# Shaping a nanobody against a DUF3551 domain

The surface this nanobody covers is mostly helical, with some adjoining loop, and mixes hydrophobic, polar and charged side chains. It belongs to a DUF3551 domain-containing protein from Betaproteobacteria.

Target: MNSSIKNRQAFLSCFYTFIRFFKRMGFVWFVWILSFNISFANSSNCYAIKNTDAKNFCLAISQQQASYCYSIRESDDKNMCLAQVKKQKSSCYSIKSSDQKNQCLALVP

Starting nanobody: QVQLQESGGGLVQPGGSLRLSCAASGTIFALFWMGWYRQAPGKERELVASIFLGENTYYAESVEGRFTISRDNVKNTLYLQMNSLKPEDTAMYYCRDRLYKSWGQGTQVTVSS

Co-folded model of the target and the binder:
């Protein structure tokens, strides 16, 4: 009776530790998978865009990565992209078109 | 690819109102950066109003306080409410998607007594 109880307690303790370890690993993996899927889904529509500058703008915004802005060829669009992603009006002042510069300054927080 | 269809133009008396609509088809995120432009005869096309992420708006000084840009995300439609119209507002009005650099075909607005 005492050895049966001890074996049961040891088994349950090991089993709870194993389940807790699996739950932590599963949760981390599940969160990692969800984060990957969410990020992939947000940017996947950008890859359907044929215009390269528009695609890079879409990717920069969806992924919040300024690196995509630097691939934009049109200078005024590049600076609009950088201002939006970095949340800094400083890039707006490099825009040559006065209408687009004013738009940038009004739209960038 | 995004396709844009403007409507709601017409003939109106000074002081009147019109609401322009721009129906967008294509990907929903294509409406992140939208604008209304106008072109009067013999003049260059000019920005009238724009909206970014459905929230941040910009208006040209000549229309501020009279025009309102808005968006219905459910209908994928961009609007321009034009109040207190003046003869100087007479132009072909275009909507544009900045991401796809697409233009609609335009809708004529004529303000005349």
């Amino acid at each position: 009776m005492n050895s049966s109880i001890k074996n049961r307690q040891a088994f349950l303790s090991c089993f709870y530790t194993f389940i807790r370890f699996f739950k932590r690993m599963g949760f981390v993996w599940f969160v990692w998978i969800l984060s990957f899927n969410i990020s992939f889904a947000n940017s996947s529509n950008c890859y359907a865009i044929k215009n390269t500058d528009a695609k890079n703008f879409c990717l920069a915004i969806s992924q919040q990565q300024a690196s995509y802005c630097y691939s934009i060829r049109e200078s005024d669009d590049k600076n609009m992209c950088l201002a939006q992603v970095k949340k800094q009006k400083s890039s707006c002042y490099s825009i040559k078109s006065s209408d687009q510069k004013n738009q940038c300054l009004a739209l960038v927080p | 690819q995004v396709q844009l269809q403007e409507s709601g133009g017409g003939l109106v008396q000074p002081g009147g109102s019109l609401r322009l609509s721009c129906a967008a088809s294509g990907t929903i995120f294509a409406l992140f950066w939208m604008g209304w432009y106008r072109q009067a005869p013999g003049k260059e096309r000019e920005l009238v109003a724009s909206i970014f992420l459905g929230e941040n708006t910009y208006y040209a000084e000549s229309v501020e306080g009279r025009f309102t840009i808005s968006r219905d995300n459910v209908k994928n439609t961009l609007y321009l409410q034009m109040n207190s119209l003046k003869p100087e507002d007479t132009a072909m009005y275009y909507c544009r998607d900045r991401l796809y650099k697409s233009w609609g075909q335009g809708t004529q607005v004529t303000v005349s007594s």

Every structure and binding effect here is computed, not measured. Numbering runs sequentially along each chain, not by an antibody scheme. Substitutions are always in the binder, and each variant is built on and compared with the working design, the best so far.

## F52T + N56L

Both positions lie in CDR2. The starting design has no reliable placement on the target, so its contacts are unknown. What binding outcome is expected?

Result: Binding is likely impaired. This variant cannot be placed reliably either, leaving the cause unclear.

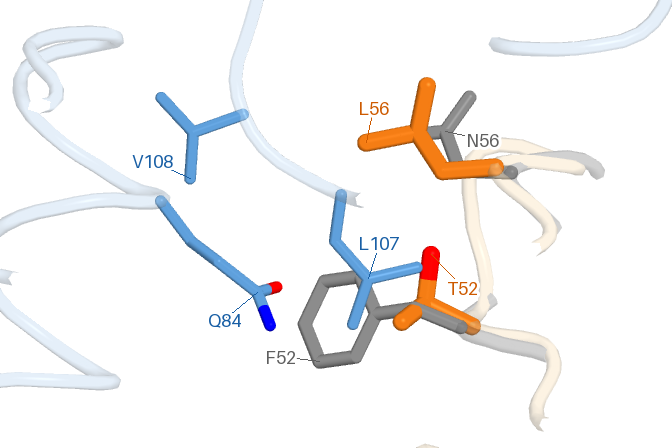
F52T + N56L near target Q84, L107 and V108, with the old binder laid onto the new pose (old side chains gray, new orange, target residues blue). Each close-up shows one of several predicted models, with close polar atoms joined by dashes; the text follows the consensus of the predictions, so the two can differ.

## F29I + S50H + L99M

These positions, in CDR1, CDR2 and CDR3 respectively, have no known partners yet. The substitutions would impair recognition: true?

Result: True, by prediction. The binding geometry stays uncertain, so contacts offer no explanation.

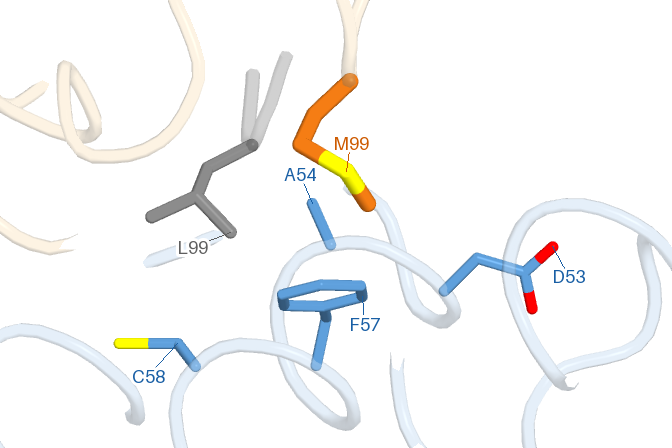
L99M beside target D53, A54, F57 and C58.

## F52I + Y58Q + Y100V

Aromatic rings with unknown contacts are removed from CDR2 (52, 58) and CDR3 (100). What happens to binding?

Result: It likely goes down. Again, no dependable complex emerges to show why.

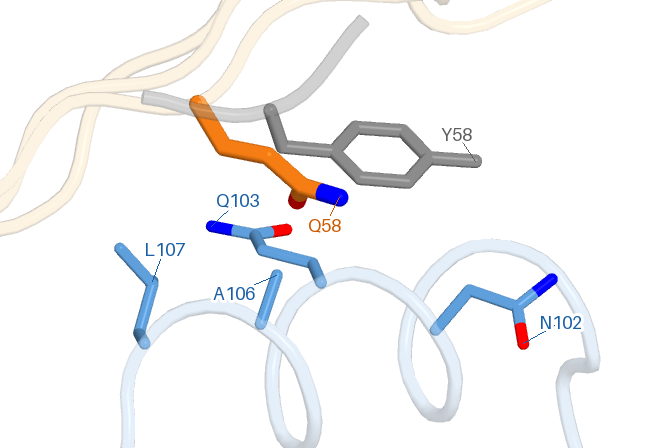
Y58Q beside target N102, Q103, A106 and L107.

## S50Y + L99V

CDR2 gains a ring and a CDR3 side chain shortens, both at positions with undefined contacts. Would this variant outcompete the working design?

Result: No, it is predicted to lose, and its position on the target is unresolved. The starting sequence remains the working design.

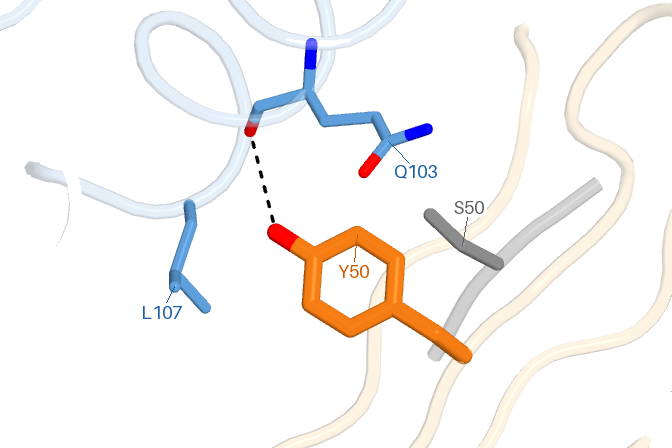
S50Y beside target Q103 and L107.

## I28D + F52L + R98F

CDR1 gains an acid, CDR2 trades a ring for leucine, and CDR3 swaps a positive charge for a ring. The old residues have no established partners. How would the interaction change?

Result: It is predicted to strengthen greatly, and this becomes the working design. A defined complex appears: L52 nestles against target F57, Q84 and L107, F98 rests on target Q103, and D28 grazes target A48, I49 and K50. Leucine plausibly suits that largely hydrophobic patch, though the substitutions share the credit.

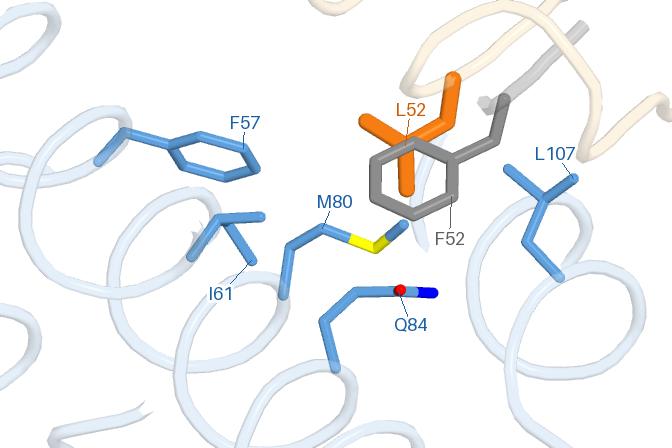
F52L among target F57, I61, M80, Q84 and L107.

## D28F + L52D

Binder D28 skims target residues 48 to 50, while L52 meets target F57, Q84 and L107. What is the expected outcome?

Result: Binding is likely impaired, so the working design stands. F28 reaches target N45 and I49, but D52 keeps only target L107, and framework Y37 loses its hydrogen bond to target D99. A carboxylate probably makes a poor replacement for leucine on a hydrophobic patch.

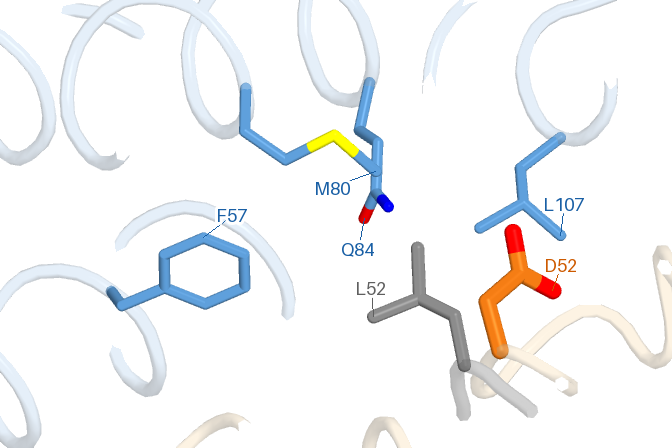
L52D beside target F57, M80, Q84 and L107.

## L99M + Y100L

In CDR3, L99 lies against target A54 and F57, and Y100 against target N51 and A54. These substitutions would impair recognition: true?

Result: Not true; predicted recognition improves, and both carry forward. M99 adds target D53 and D77, while L100 retains only target N51. Methionine's longer, flexible chain may fit this surface better. L99M also appeared in an earlier losing variant, so its value may depend on its companions.

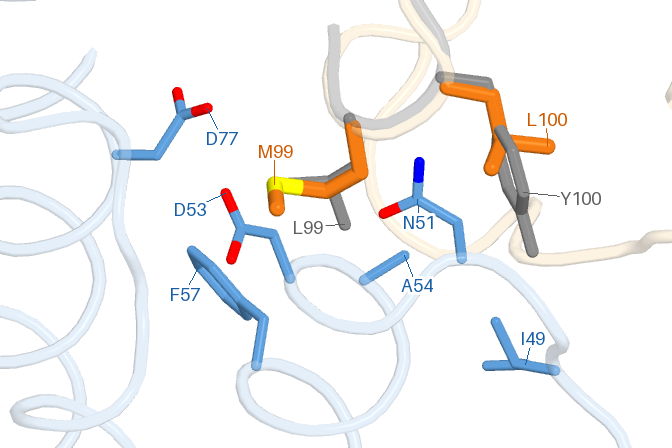
L99M + Y100L with target I49, N51, D53, A54, F57 and D77.

## L52K + N56R

Binder L52 touches target F57, Q84 and L107. Binder N56 leans on target L107 and hydrogen-bonds to its backbone. What happens to binding?

Result: It likely falls sharply, and the variant is dropped. The binder shifts. K52 hydrogen-bonds to target Q84 and the L107 backbone but leaves F57. R56 bonds to the backbone of target A106 and L107, yet approaches the like-charged target K89. Lost hydrophobic contact and repulsion probably outweigh the new bonds.

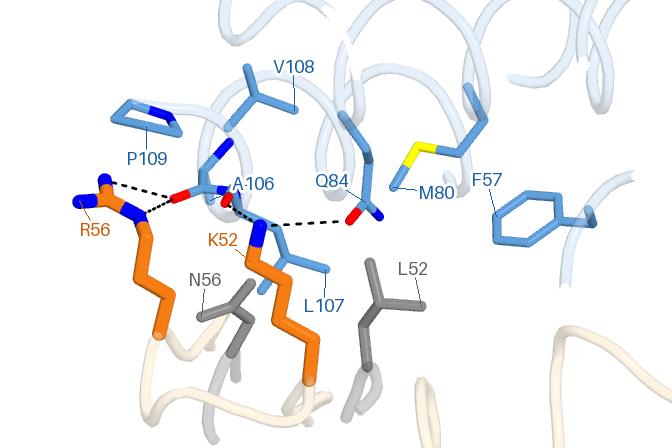
L52K + N56R with target F57, M80, Q84 and A106 through P109.

## A30V + K101D

A30 in CDR1 brushes target I49 and A54, and K101 in CDR3 forms a salt bridge with target D77. Would this variant outcompete the working design?

Result: No, it is expected to lose badly. V30 presses against target I49, but D101 has no stable partner. Replacing the salt bridge with an acid near another acid is the likeliest cost, although valine may contribute.

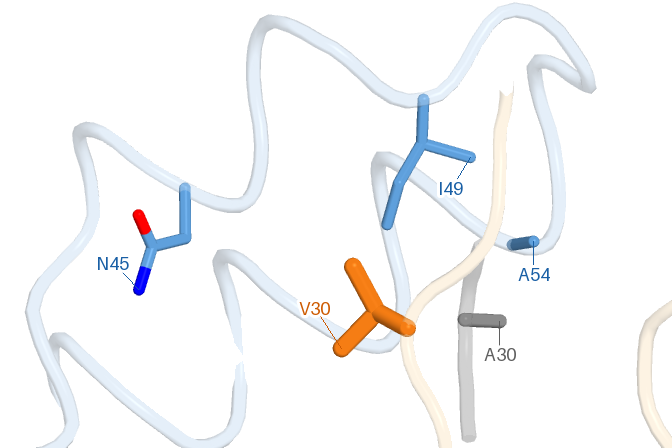
A30V beside target N45, I49 and A54.

## F98I + L100F

In CDR3, F98 rests on target Q103 and L100 on target N51. How would the interaction change?

Result: It is predicted to weaken greatly, so neither is kept. F100 spreads across target I49, N51 and A54, while I98 hardly reaches target Q103. An earlier working design accommodated a ring at 100, which suggests that losing the flat face of F98 matters more.

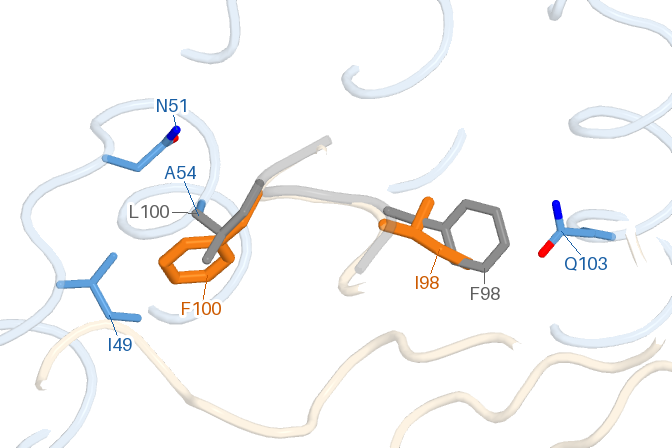
F98I + L100F with target I49, N51, A54 and Q103.

## W33G + M99W

W33 in CDR1 covers target F57, M80, Q100 and Q103, hydrogen-bonding to the last. Binder M99 touches target D53, A54, F57 and D77. What outcome is expected?

Result: Binding is likely severely impaired, and the variant is discarded. The complex is no longer well defined. Glycine presumably leaves a cavity, and tryptophan may be too bulky at 99.

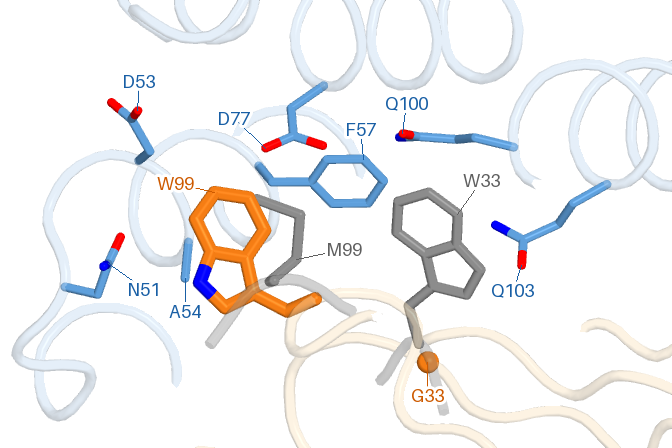
W33G + M99W with target N51, D53, A54, F57, D77, Q100 and Q103.

## F32L + N56K

F32 in CDR1 contacts target C58, while binder N56 touches target L107 and bonds to its backbone. These substitutions would impair recognition: true?

Result: Not true; recognition is predicted to improve, and this becomes the working design. L32 fits against target I49, A54 and C58. K56 stays beside target L107 but hydrogen-bonds to target Q84 instead. A better hydrophobic fit, lysine's reach, or both may explain the gain.

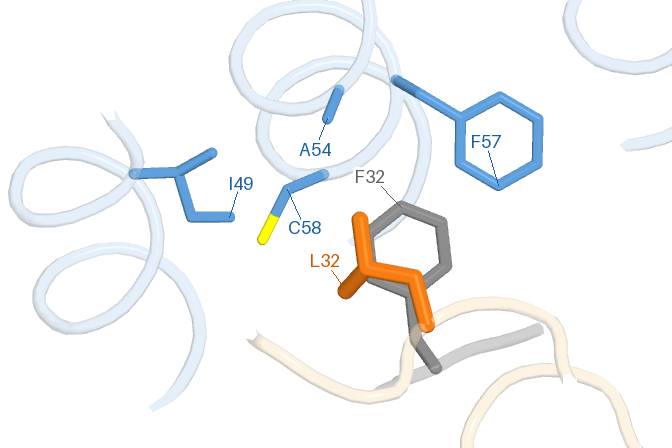
F32L beside target I49, A54, F57 and C58.

## S50V + T57D + L100V

Binder S50 hydrogen-bonds to target Q103, T57 grazes target L107, and L100 meets target N51. What happens to binding?

Result: It likely drops steeply, leaving the working design unchanged. The variant has no trustworthy placement. Valine cannot replace serine's hydrogen bond, a plausible cause that cannot be separated from the other substitutions.

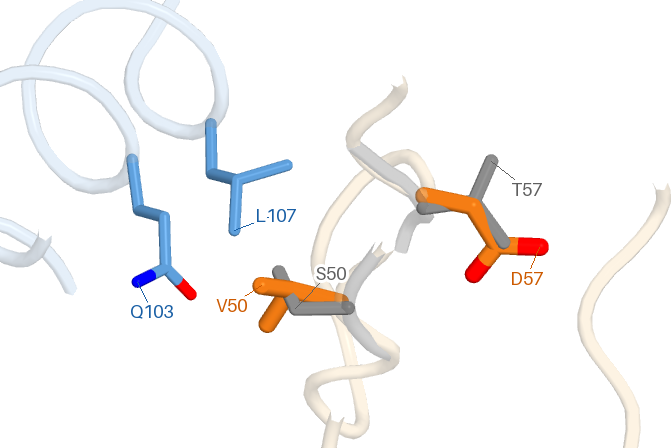
S50V + T57D near target Q103 and L107, with the variant laid onto the earlier design's pose.

## L32F + Y58N

Binder L32 touches target I49, A54 and C58, and Y58 lies along target N102, Q103 and A106. Would this variant outcompete the working design?

Result: No, it is predicted to fall far behind. F32 trades target I49 for F57, and N58 reaches only target A106 and L107. Framework Y37 and L47 lose their packing against target D99. Earlier working designs tolerated F32, so losing tyrosine's broad ring is probably the larger cost.

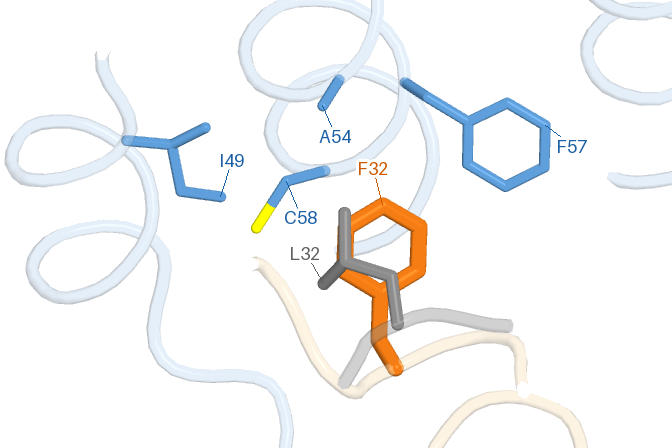
L32F beside target I49, A54, F57 and C58.

## L53V + K56I + T57D

In CDR2, L53 touches target I61, K56 bonds to target Q84 and rests on L107, and T57 skims target L107. How would the interaction change?

Result: It is expected to weaken, and the variant is set aside. The shorter V53 scarcely reaches target I61, and I56 keeps target L107 but cannot bond to Q84. Both losses plausibly matter, whereas D57 makes the same glancing contact as threonine.

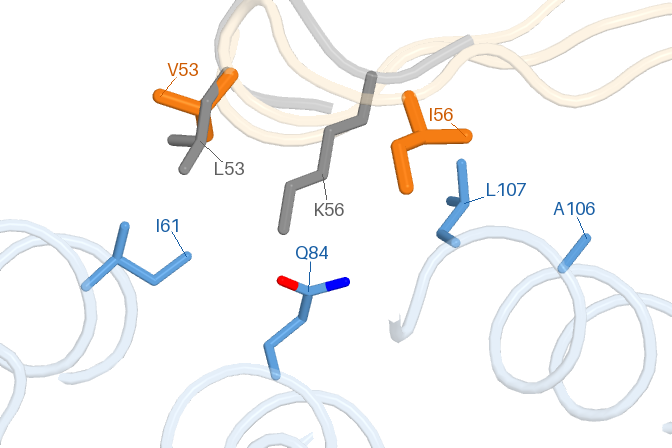
L53V + K56I with target I61, Q84, A106 and L107.

## A30W + L52D

Binder A30 sits against target I49, and L52 against target F57, Q84 and L107. What outcome is expected?

Result: Binding is likely much impaired, with no reliable complex, so neither is kept. An earlier variant with L52D weakened but stayed in place, suggesting that tryptophan adds crowding at 30.

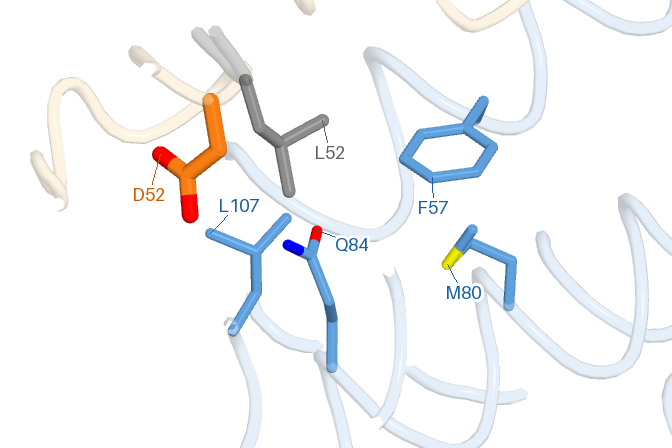
L52D beside target F57, M80, Q84 and L107.

## What this target wants

The best design carries I28D + F32L + F52L + N56K + R98F + L99M + Y100L. It has a confidently modelled interface and is predicted to bind far better than the start.

Final nanobody: QVQLQESGGGLVQPGGSLRLSCAASGTDFALLWMGWYRQAPGKERELVASILLGEKTYYAESVEGRFTISRDNVKNTLYLQMNSLKPEDTAMYYCRDFMLKSWGQGTQVTVSS

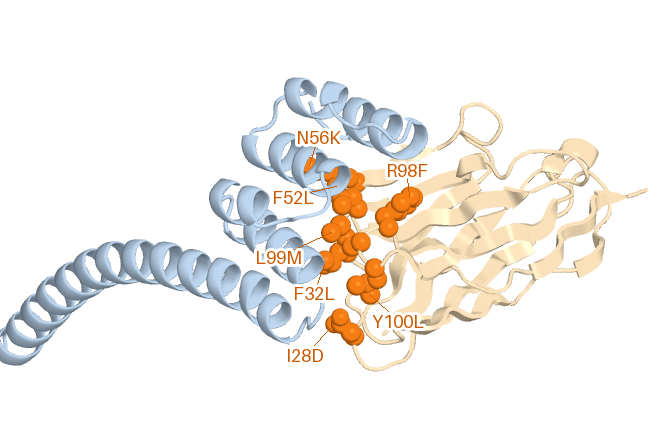
The final complex, with the target pale blue, the binder pale orange and side chains that differ from the start as orange spheres.

Because substitutions came in groups, single-position preferences are inferences. The predictions favor medium-sized hydrophobic side chains on the target's nonpolar patches: binder L52 against F57 and L107, L32 against I49, A54 and C58, L53 against I61, and M99 across A54 and F57. Around target Q103, they favor rings at binder positions 33, 58 and 98, with hydrogen bonds from W33 and S50.

Polar partners complete the modelled interface. Binder K101 pairs with target D77, K56 bonds to target Q84, D28 to the backbone of target K50 and N51, and framework Y37 to target D99.

The predictions argue against charge at binder position 52, an acid at 101, extra bulk at 30, tryptophan at 99, and stripping away the rings or hydrogen bonds around target Q103.